The target is a DUF3006 domain-containing protein from Sporomusaceae.

Target sequence: MRLKAVIDRFEGSKAVLLAGEQEIGVNWPSELLPEAKEGDILAIEITVDVEATQQARAEIDALFEQIIRQDGNNNN

Starting antibody Fv, with heavy and light chains each numbered sequentially: VH: QITLKESGPTLVKPTQTLTLTCTVSGFELEIRSINWIRQPPGKALEWLGVIYLRGGTHYNAAFMSRLTITKDNSKNQVVLTMNNMDPVDTATYYCARPMGTKHGNALAYWGQGTLVTVSS VL: DIQMTQSPSSLSASVGDRVTITCKASQDIEKFLAWYQQKPGKAPKLLIYDASTLQTGVPDRFSGSGYGTDFTFTISSLQPEDIATYFCQQYNSYPYTFGQGTKLEIK

Computed backbone of the complex, before any changes:
């Protein structure tokens, strides 16, 4: 998904972005921005990281298998 | 060179409406917000409100019932309107612009100010 | 509203002295504090923002420190041109609020 947002203002530790053609207001932590100024236009690209998602699921499955193995060893 | 200049009447009668214009140069109103601040004689500064890049506003609750800030980007003008003026509203009125960065959003650029006296 | 309380209200010092002004916020404002200089009949001039960052073009004899509620402004070696009123301003939350000022005189 690709969209553009303008930095409308900074309020304390956050920026208020106006995202897309409808200029939807979005609060965004300033620490999660590059060096930027009011009026800058951000190019935002959002994709699902399929590899990282699959790895996270595999890690959960491995933990579950470890718990089952421990339970089998200790319960008779 | 970034400049801001306030203009408008210097004398207003009680109950009348004050209209002040902030004319800017050296930047476009599309990329920076403009704040209005006032300073009563011998007293602390009071923040009145702000108009953002796309025309949204935020007003100090103490004034919001009688305060309007508008702008015309093509004329480089921001307009303050304050209804029902009272002698306690006598002050020097400033427009000011922030630096506009995530590290320094303090008010870096100020107009020279204009004294508005409210009396009969 | 966040109240900003400055101390002292006025101060007299000699050229070359170290001058210290304090500002206390009634609520946590993190680092979102600025210091301004205002000479008679003139608009405020920004000296320091985000509590400790020196504005471009401001002499390094000016400095600031603090976080949260307690802030300090210092002139390391007072110069004749530093006669002015100094005040703090918080910009953590609306409405933005200012200290009452410290009038600095040179003797």
């Amino acid at each position: 998904m690709r969209l553009k947002a303008v930095i409308d203002r900074f309020e304390g530790s956050k920026a208020v972005l106006l995202a897309g053609e409808q200029e939807i207001g979005v609060n965004w932590p300033s620490e999660l921005l590059p060096e930027a100024k009011e009026g800058d236009i951000l190019a935002i690209e959002i994709t699902v990281d399929v590899e990282a998602t699959q790895q996270a699921r595999a890690e959960i499955d491995a933990l579950f298998e470890q718990i089952i193995r421990q339970d089998g060893n200790n319960n008779n | 060179q970034i400049t801001l200049k306030e203009s408008g009447p210097t004398l207003v009668k009680p109950t009348q409406t004050l209209t002040l214009t902030c004319t800017v140069s050296g930047f476009e109103l599309e990329i920076r917000s403009i704040n209005w601040i006032r300073q009563p004689p011998g007293k602390a500064l009071e923040w009145l409100g702000v108009i953002y890049l796309r025309g949204g506003t935020h007003y100090n609750a103490a004034f919001m019932s009688r305060l309007t800030i508008t702008k015309d980007n093509s004329k480089n003008q921001v307009v303050l309107t304050m209804n029902n003026m009272d002698p306690v509203d006598t002050a020097t009125y400033y427009c000011a612009r922030p630096m506009g960065t995530k590290h320094g959003n303090a008010l870096a650029y100020w107009g020279q100010g204009t004294l508005v006296t409210v009396s009969s | 509203d966040i109240q900003m309380t400055q101390s002292p209200s006025s101060l007299s010092a000699s050229v070359g002295d170290r001058v210290t002004i304090t500002c206390k916020a009634s609520q946590d404002i993190e680092k979102f504090l600025a210091w301004y200089q205002q000479k008679p009949g003139k608009a405020p001039k920004l000296l320091i923002y985000d509590a400790s960052t020196l504005q471009t073009g401001v002499p390094d004899r000016f400095s600031g420190s603090g976080y949260g509620t307690d802030f300090t402004f210092t002139i390391s070696s007072l110069q004749p041109e530093d006669i002015a009123t100094y005040f703090c301003q918080q910009y953590n939350s609306y409405p933005y609020t200012f200290g009452q000022g410290t009038k600095l005189e040179i003797k």

The structures and outcomes described here are all model predictions, and none has been checked by experiment.

Heavy Arg54, in CDR-H2, rests against target Leu18 and Glu23 and forms a salt bridge with the latter. What does R54K do?

Result: Predicted affinity is about the same, so the starting sequence remains the working design. Lysine keeps both the packing and the salt bridge, suggesting that either long, positive side chain serves.

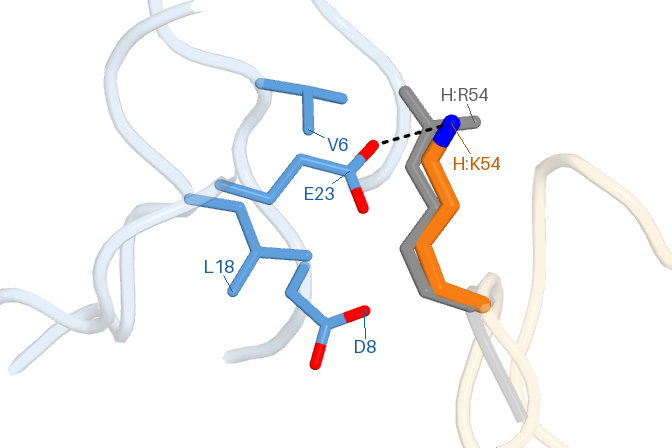
Heavy R54K, with the old side chain in gray, the new one in orange, and target Val6, Asp8, Leu18 and Glu23 in blue. Only one of the repeated predictions is pictured each time, with dashes for its possible hydrogen bonds; only those that persist from model to model count as bonds in the text.

Heavy Asn105, in CDR-H3, hydrogen-bonds to the backbone of target Phe10. How does a candidate with N105S fare?

Result: Predicted binding is essentially unchanged, and asparagine stays. The shorter serine hardly reaches Phe10, so the bond appears dispensable in this setting.

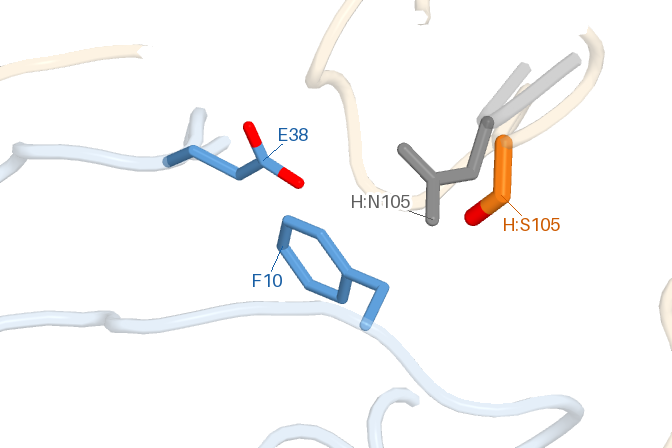
Heavy N105S beside target Phe10 and Glu38.

What happens when Y52F removes the hydroxyl from heavy Tyr52, a CDR-H2 residue lying against target Arg9?

Result: Predicted affinity increases, and Y52F enters the working design. Phenylalanine still lies against Arg9, so the contacts do not explain the gain. The hydroxyl may be costly to shield from water.

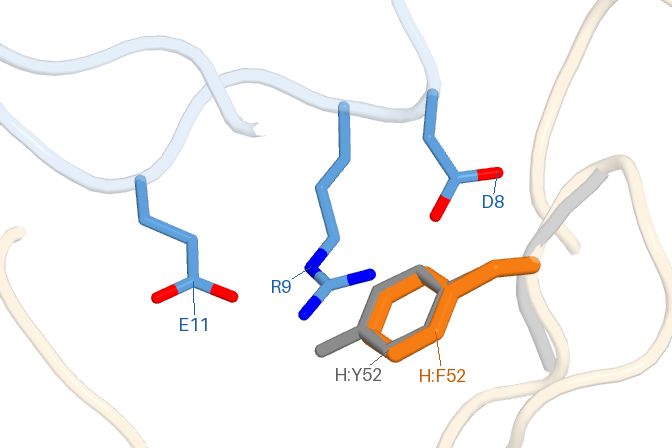
Heavy Y52F with target Asp8, Arg9 and Glu11.

Heavy Arg54 touches target Leu18 and pairs with the charge of Glu23. What if R54I puts a hydrophobic side chain there?

Result: Predicted binding is weaker, and the edit is dropped. Isoleucine touches both residues but cannot form the salt bridge, and heavy Leu53 loses contact with target Glu38. Since lysine is tolerated, the positive charge probably matters.

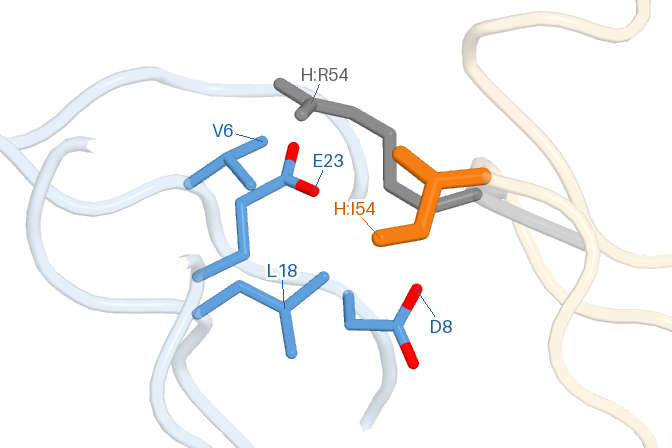
Heavy R54I among target Val6, Asp8, Leu18 and Glu23.

The ring of heavy Phe52 meets target Arg9. How does flexible methionine compare, in F52M?

Result: Predicted affinity decreases sharply, so phenylalanine stays. This candidate cannot be placed reliably on the target, leaving no contacts to interpret. A flat ring may offer Arg9 a surface that methionine cannot.

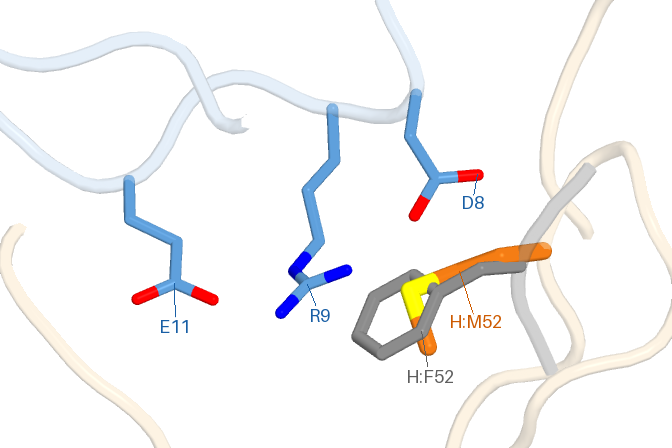
Heavy F52M with target Asp8, Arg9 and Glu11.

Heavy Gly100, in CDR-H3, shares a backbone-to-backbone hydrogen bond with target Glu38. What comes of adding a side chain with G100N?

Result: The candidate has weaker predicted binding and is set aside. Asparagine leans on target Lys37 and the backbone bond disappears, although heavy Ser33 gains a hydrogen bond to Glu38. Glycine likely permits a close approach that a side chain hinders.

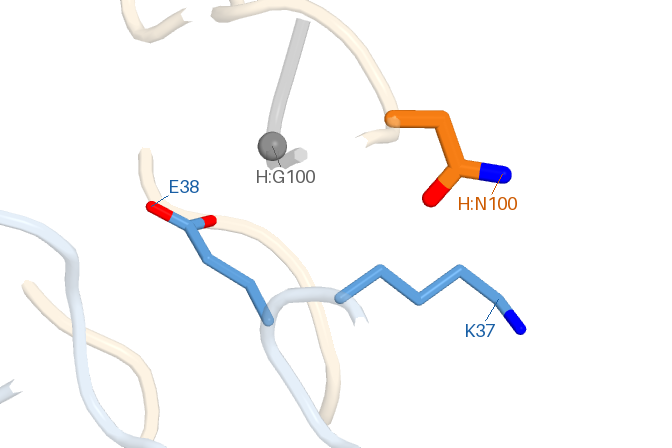
Heavy G100N near target Lys37 and Glu38.

In the same loop, heavy His103 touches target Glu35 and hydrogen-bonds to it. What is the effect of H103D?

Result: Predicted binding is stronger, and H103D is carried forward. Aspartate makes no lasting contact with the target, and heavy Lys102 also loses its contact with Glu35. These lost contacts do not account for the improvement, though an effect on the loop's shape or charge balance is possible.

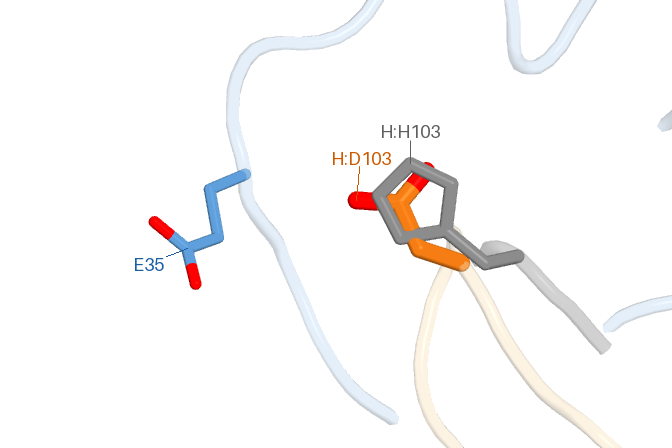
Heavy H103D and target Glu35.

With heavy Asp103 in place, heavy Asn105 still bonds to the backbone of target Phe10. What does N105S do now?

Result: This time predicted affinity decreases, and asparagine is retained. Serine again only grazes Phe10. Heavy Lys102 gains a bond to the backbone of target Pro34, while heavy Arg32 stops packing against target Glu38. The altered loop may depend more on Asn105, so an edit's effect can vary with its neighbors.

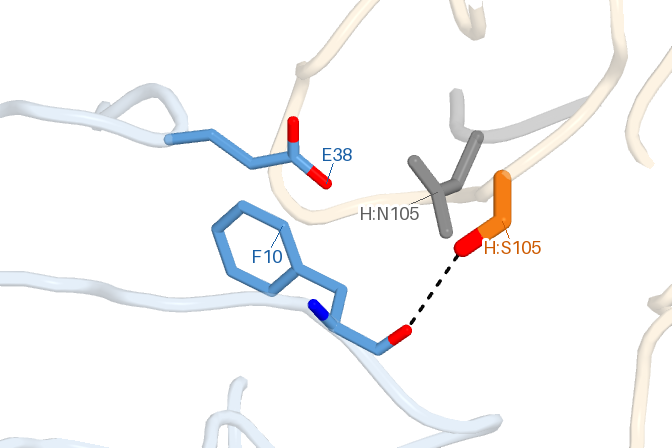
Heavy N105S with target Phe10 and Glu38.

Light Tyr94, in CDR-L3, sits against target Glu11. What if Y94A removes its ring?

Result: There is little change in predicted affinity, and tyrosine stays. Alanine bonds to Glu11 through its own backbone. Other hydrogen bonds rearrange: light Tyr91 gains one with target Gly12, for example, while heavy Lys102 loses one with target Ala36. The gains and losses may cancel.

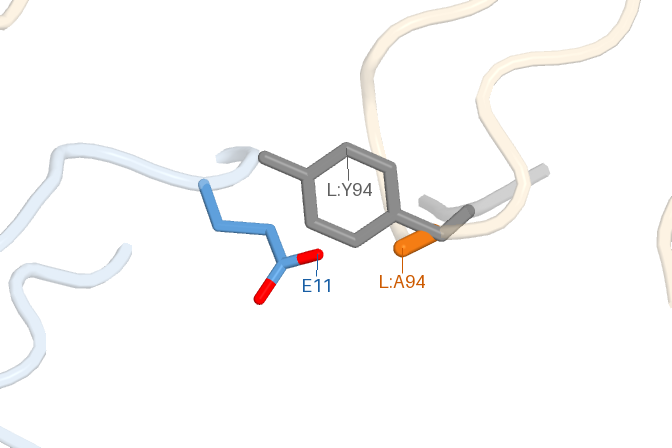
Light Y94A beside target Glu11.

Heavy Phe52 still rests on target Arg9. How does restoring the hydroxyl with F52Y affect the working design?

Result: Predicted binding is weaker, so phenylalanine is kept. Tyrosine holds the Arg9 contact, but light Asn92 loses its backbone bond with target Gly12. Comparisons in both directions now suggest a preference for the ring without its hydroxyl.

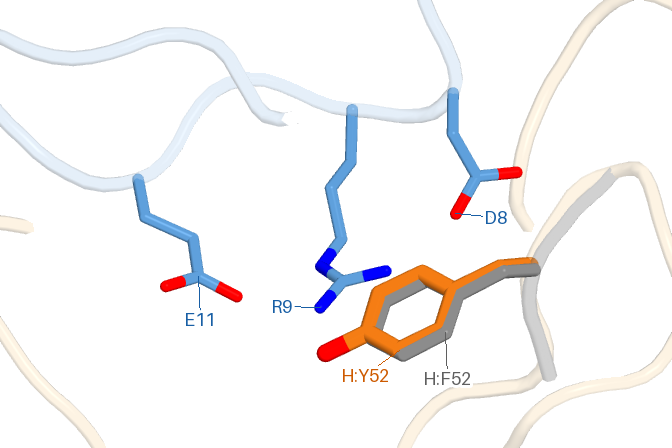
Heavy F52Y near target Asp8, Arg9 and Glu11.

Heavy Ile31, in CDR-H1, contacts target Gly39. What about the smaller, more polar side chain of I31T?

Result: Predicted affinity holds roughly level, and the edit is not adopted. Threonine only brushes target Glu38 and Gly39. Heavy Arg32 gains contact with target Lys37 and heavy Ser33 gains a bond to Glu38, perhaps compensating.

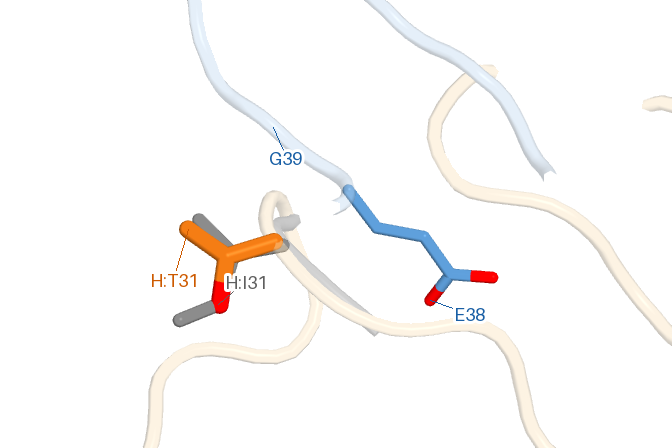
Heavy I31T with target Glu38 and Gly39.

Nearby, heavy Ser33 uses its backbone to hydrogen-bond to target Glu38. What follows when S33T adds a methyl group?

Result: Predicted affinity increases, and S33T joins the working design. Threonine keeps the backbone bond and adds a side-chain hydrogen bond and packing with Glu38, though heavy Leu53 loses contact with that residue. The methyl plausibly fills space while orienting the hydroxyl.

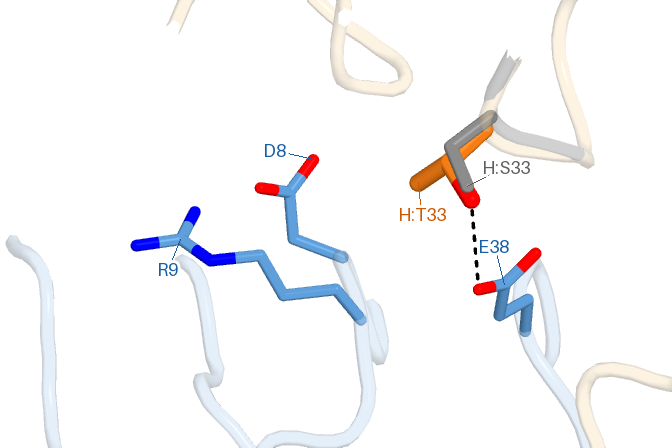
Heavy S33T among target Asp8, Arg9 and Glu38.

Heavy His58, in CDR-H2, has no consistent contact with the target. What does a negative charge from H58D do?

Result: Predicted binding is much the same, and histidine remains. Aspartate does not engage the target either, which probably explains the indifference.

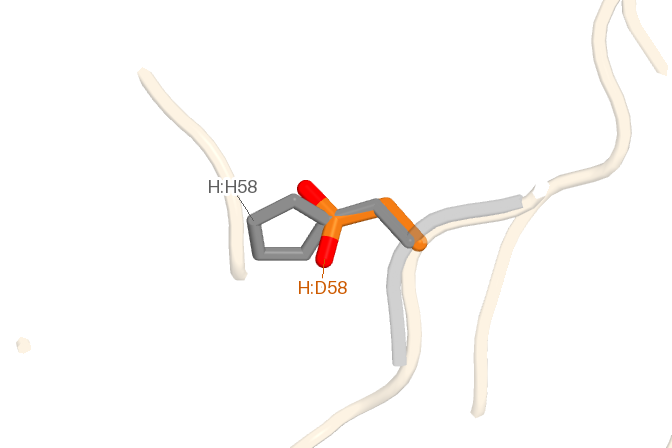
Heavy H58D, with no target residue near enough to be drawn.

Heavy Arg32, in CDR-H1, lies along target Glu38 and hydrogen-bonds to its backbone. How does the R32Y candidate do?

Result: Predicted binding is far weaker, and arginine stays. Tyrosine scarcely meets Glu38, and heavy Thr33 loses its packing and both bonds there. Heavy Lys102 and Asn105 gain hydrogen bonds, but these apparently cannot replace the hold of CDR-H1 on Glu38.

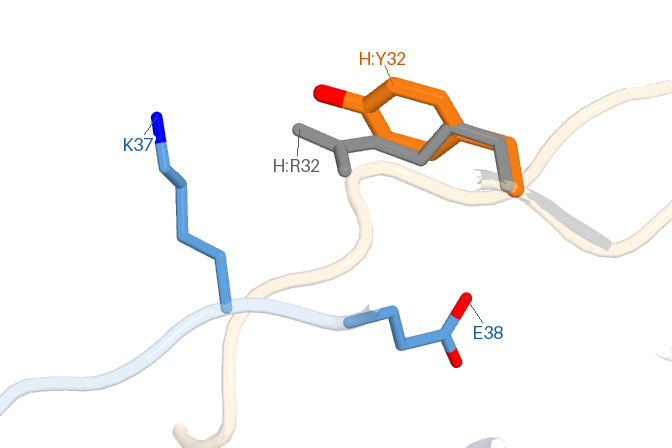
Heavy R32Y beside target Lys37 and Glu38.

Light Tyr94 touches the acidic target Glu11. What happens when Y94R introduces a positive charge?

Result: Predicted affinity decreases, and the edit is left out. Arginine packs against Glu11 and forms a salt bridge with it, but also comes close to target Arg9, while light Asn92 loses its bond with target Gly12. Repulsion between the arginines may help outweigh the new pairing.

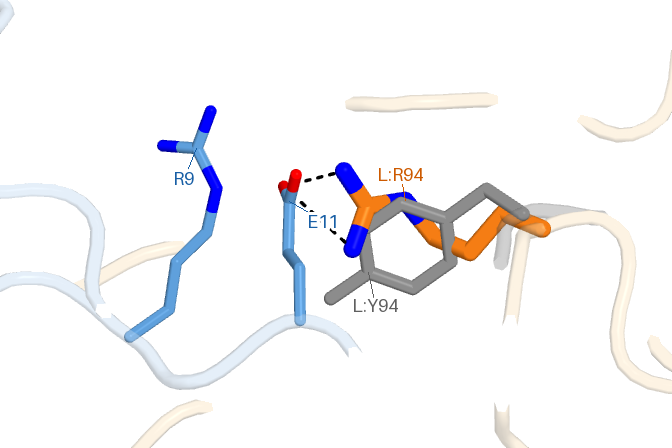
Light Y94R with target Arg9 and Glu11.

Light Asn92, in CDR-L3, bonds backbone to backbone with target Gly12. What does N92S change?

Result: Predicted affinity barely moves, so the working design stands. Serine makes the same bond, which likely depends little on the side chain.

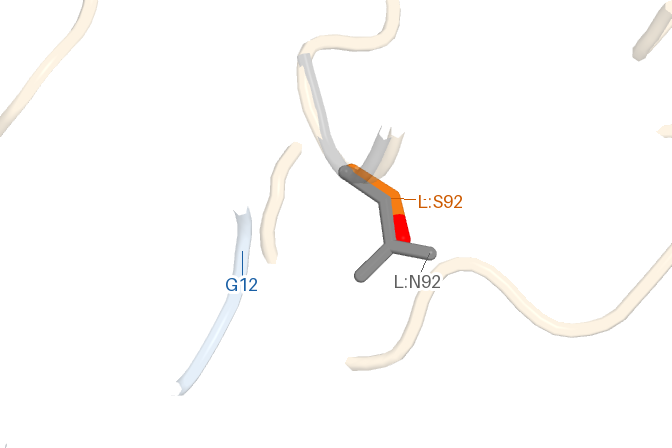
Light N92S next to target Gly12.

Heavy Phe52 now contacts both target Asp8 and Arg9. What if F52D trades the ring for a carboxylate?

Result: A large decrease in predicted affinity leaves phenylalanine in place. Aspartate forms a salt bridge with Arg9, and heavy His58 gains contacts there too, but the new charge sits against the equally negative Asp8. That repulsion and the missing ring probably both contribute.

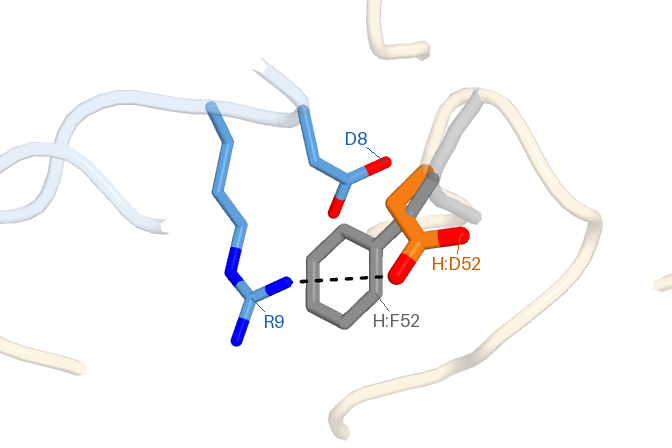
Heavy F52D beside target Asp8 and Arg9.

The best design overall carries heavy S33T, Y52F and H103D. Its predicted binding is far stronger than that of the start, and confidence in its modelled interface is moderate.

Final sequence: VH: QITLKESGPTLVKPTQTLTLTCTVSGFELEIRTINWIRQPPGKALEWLGVIFLRGGTHYNAAFMSRLTITKDNSKNQVVLTMNNMDPVDTATYYCARPMGTKDGNALAYWGQGTLVTVSS VL: DIQMTQSPSSLSASVGDRVTITCKASQDIEKFLAWYQQKPGKAPKLLIYDASTLQTGVPDRFSGSGYGTDFTFTISSLQPEDIATYFCQQYNSYPYTFGQGTKLEIK

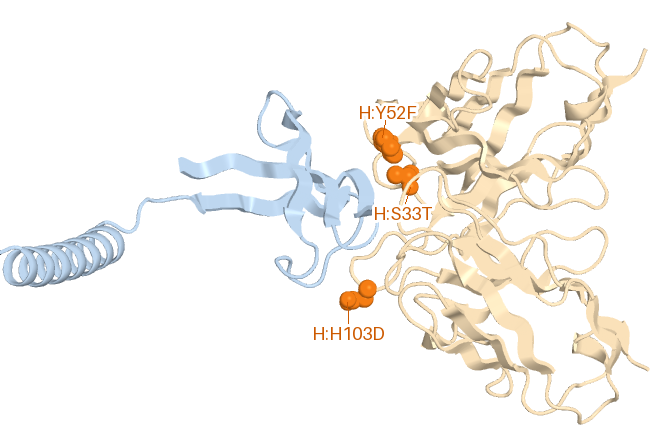
The whole final complex, with the target in pale blue, the binder in pale orange and side chains that differ from the start as orange spheres.

What does this target want from a binder?

The predictions favor a close hold on target Glu38, using arginine at heavy 32, threonine at heavy 33 and glycine at heavy 100. They also favor phenylalanine at heavy 52 against target Asp8 and Arg9, and arginine or lysine at heavy 54 for target Glu23. Aspartate is preferred to histidine at heavy 103, for unclear reasons, and alongside it heavy 105 does better as asparagine than serine. Heavy Leu53, heavy Lys102 and light Phe32 also line the interface, but their preferences are untested.

Heavy 31, heavy 58 and light 92 each tolerate the one alternative tried, and light 94 accepts alanine. The predictions argue against losing the ring or adding a hydroxyl at heavy 52, removing the charge at heavy 54, and placing tyrosine at heavy 32 or asparagine at heavy 100. They also call for care around target Asp8, Arg9 and Glu11, where both new salt bridges tried bring a like charge nearby and come with weaker predicted binding.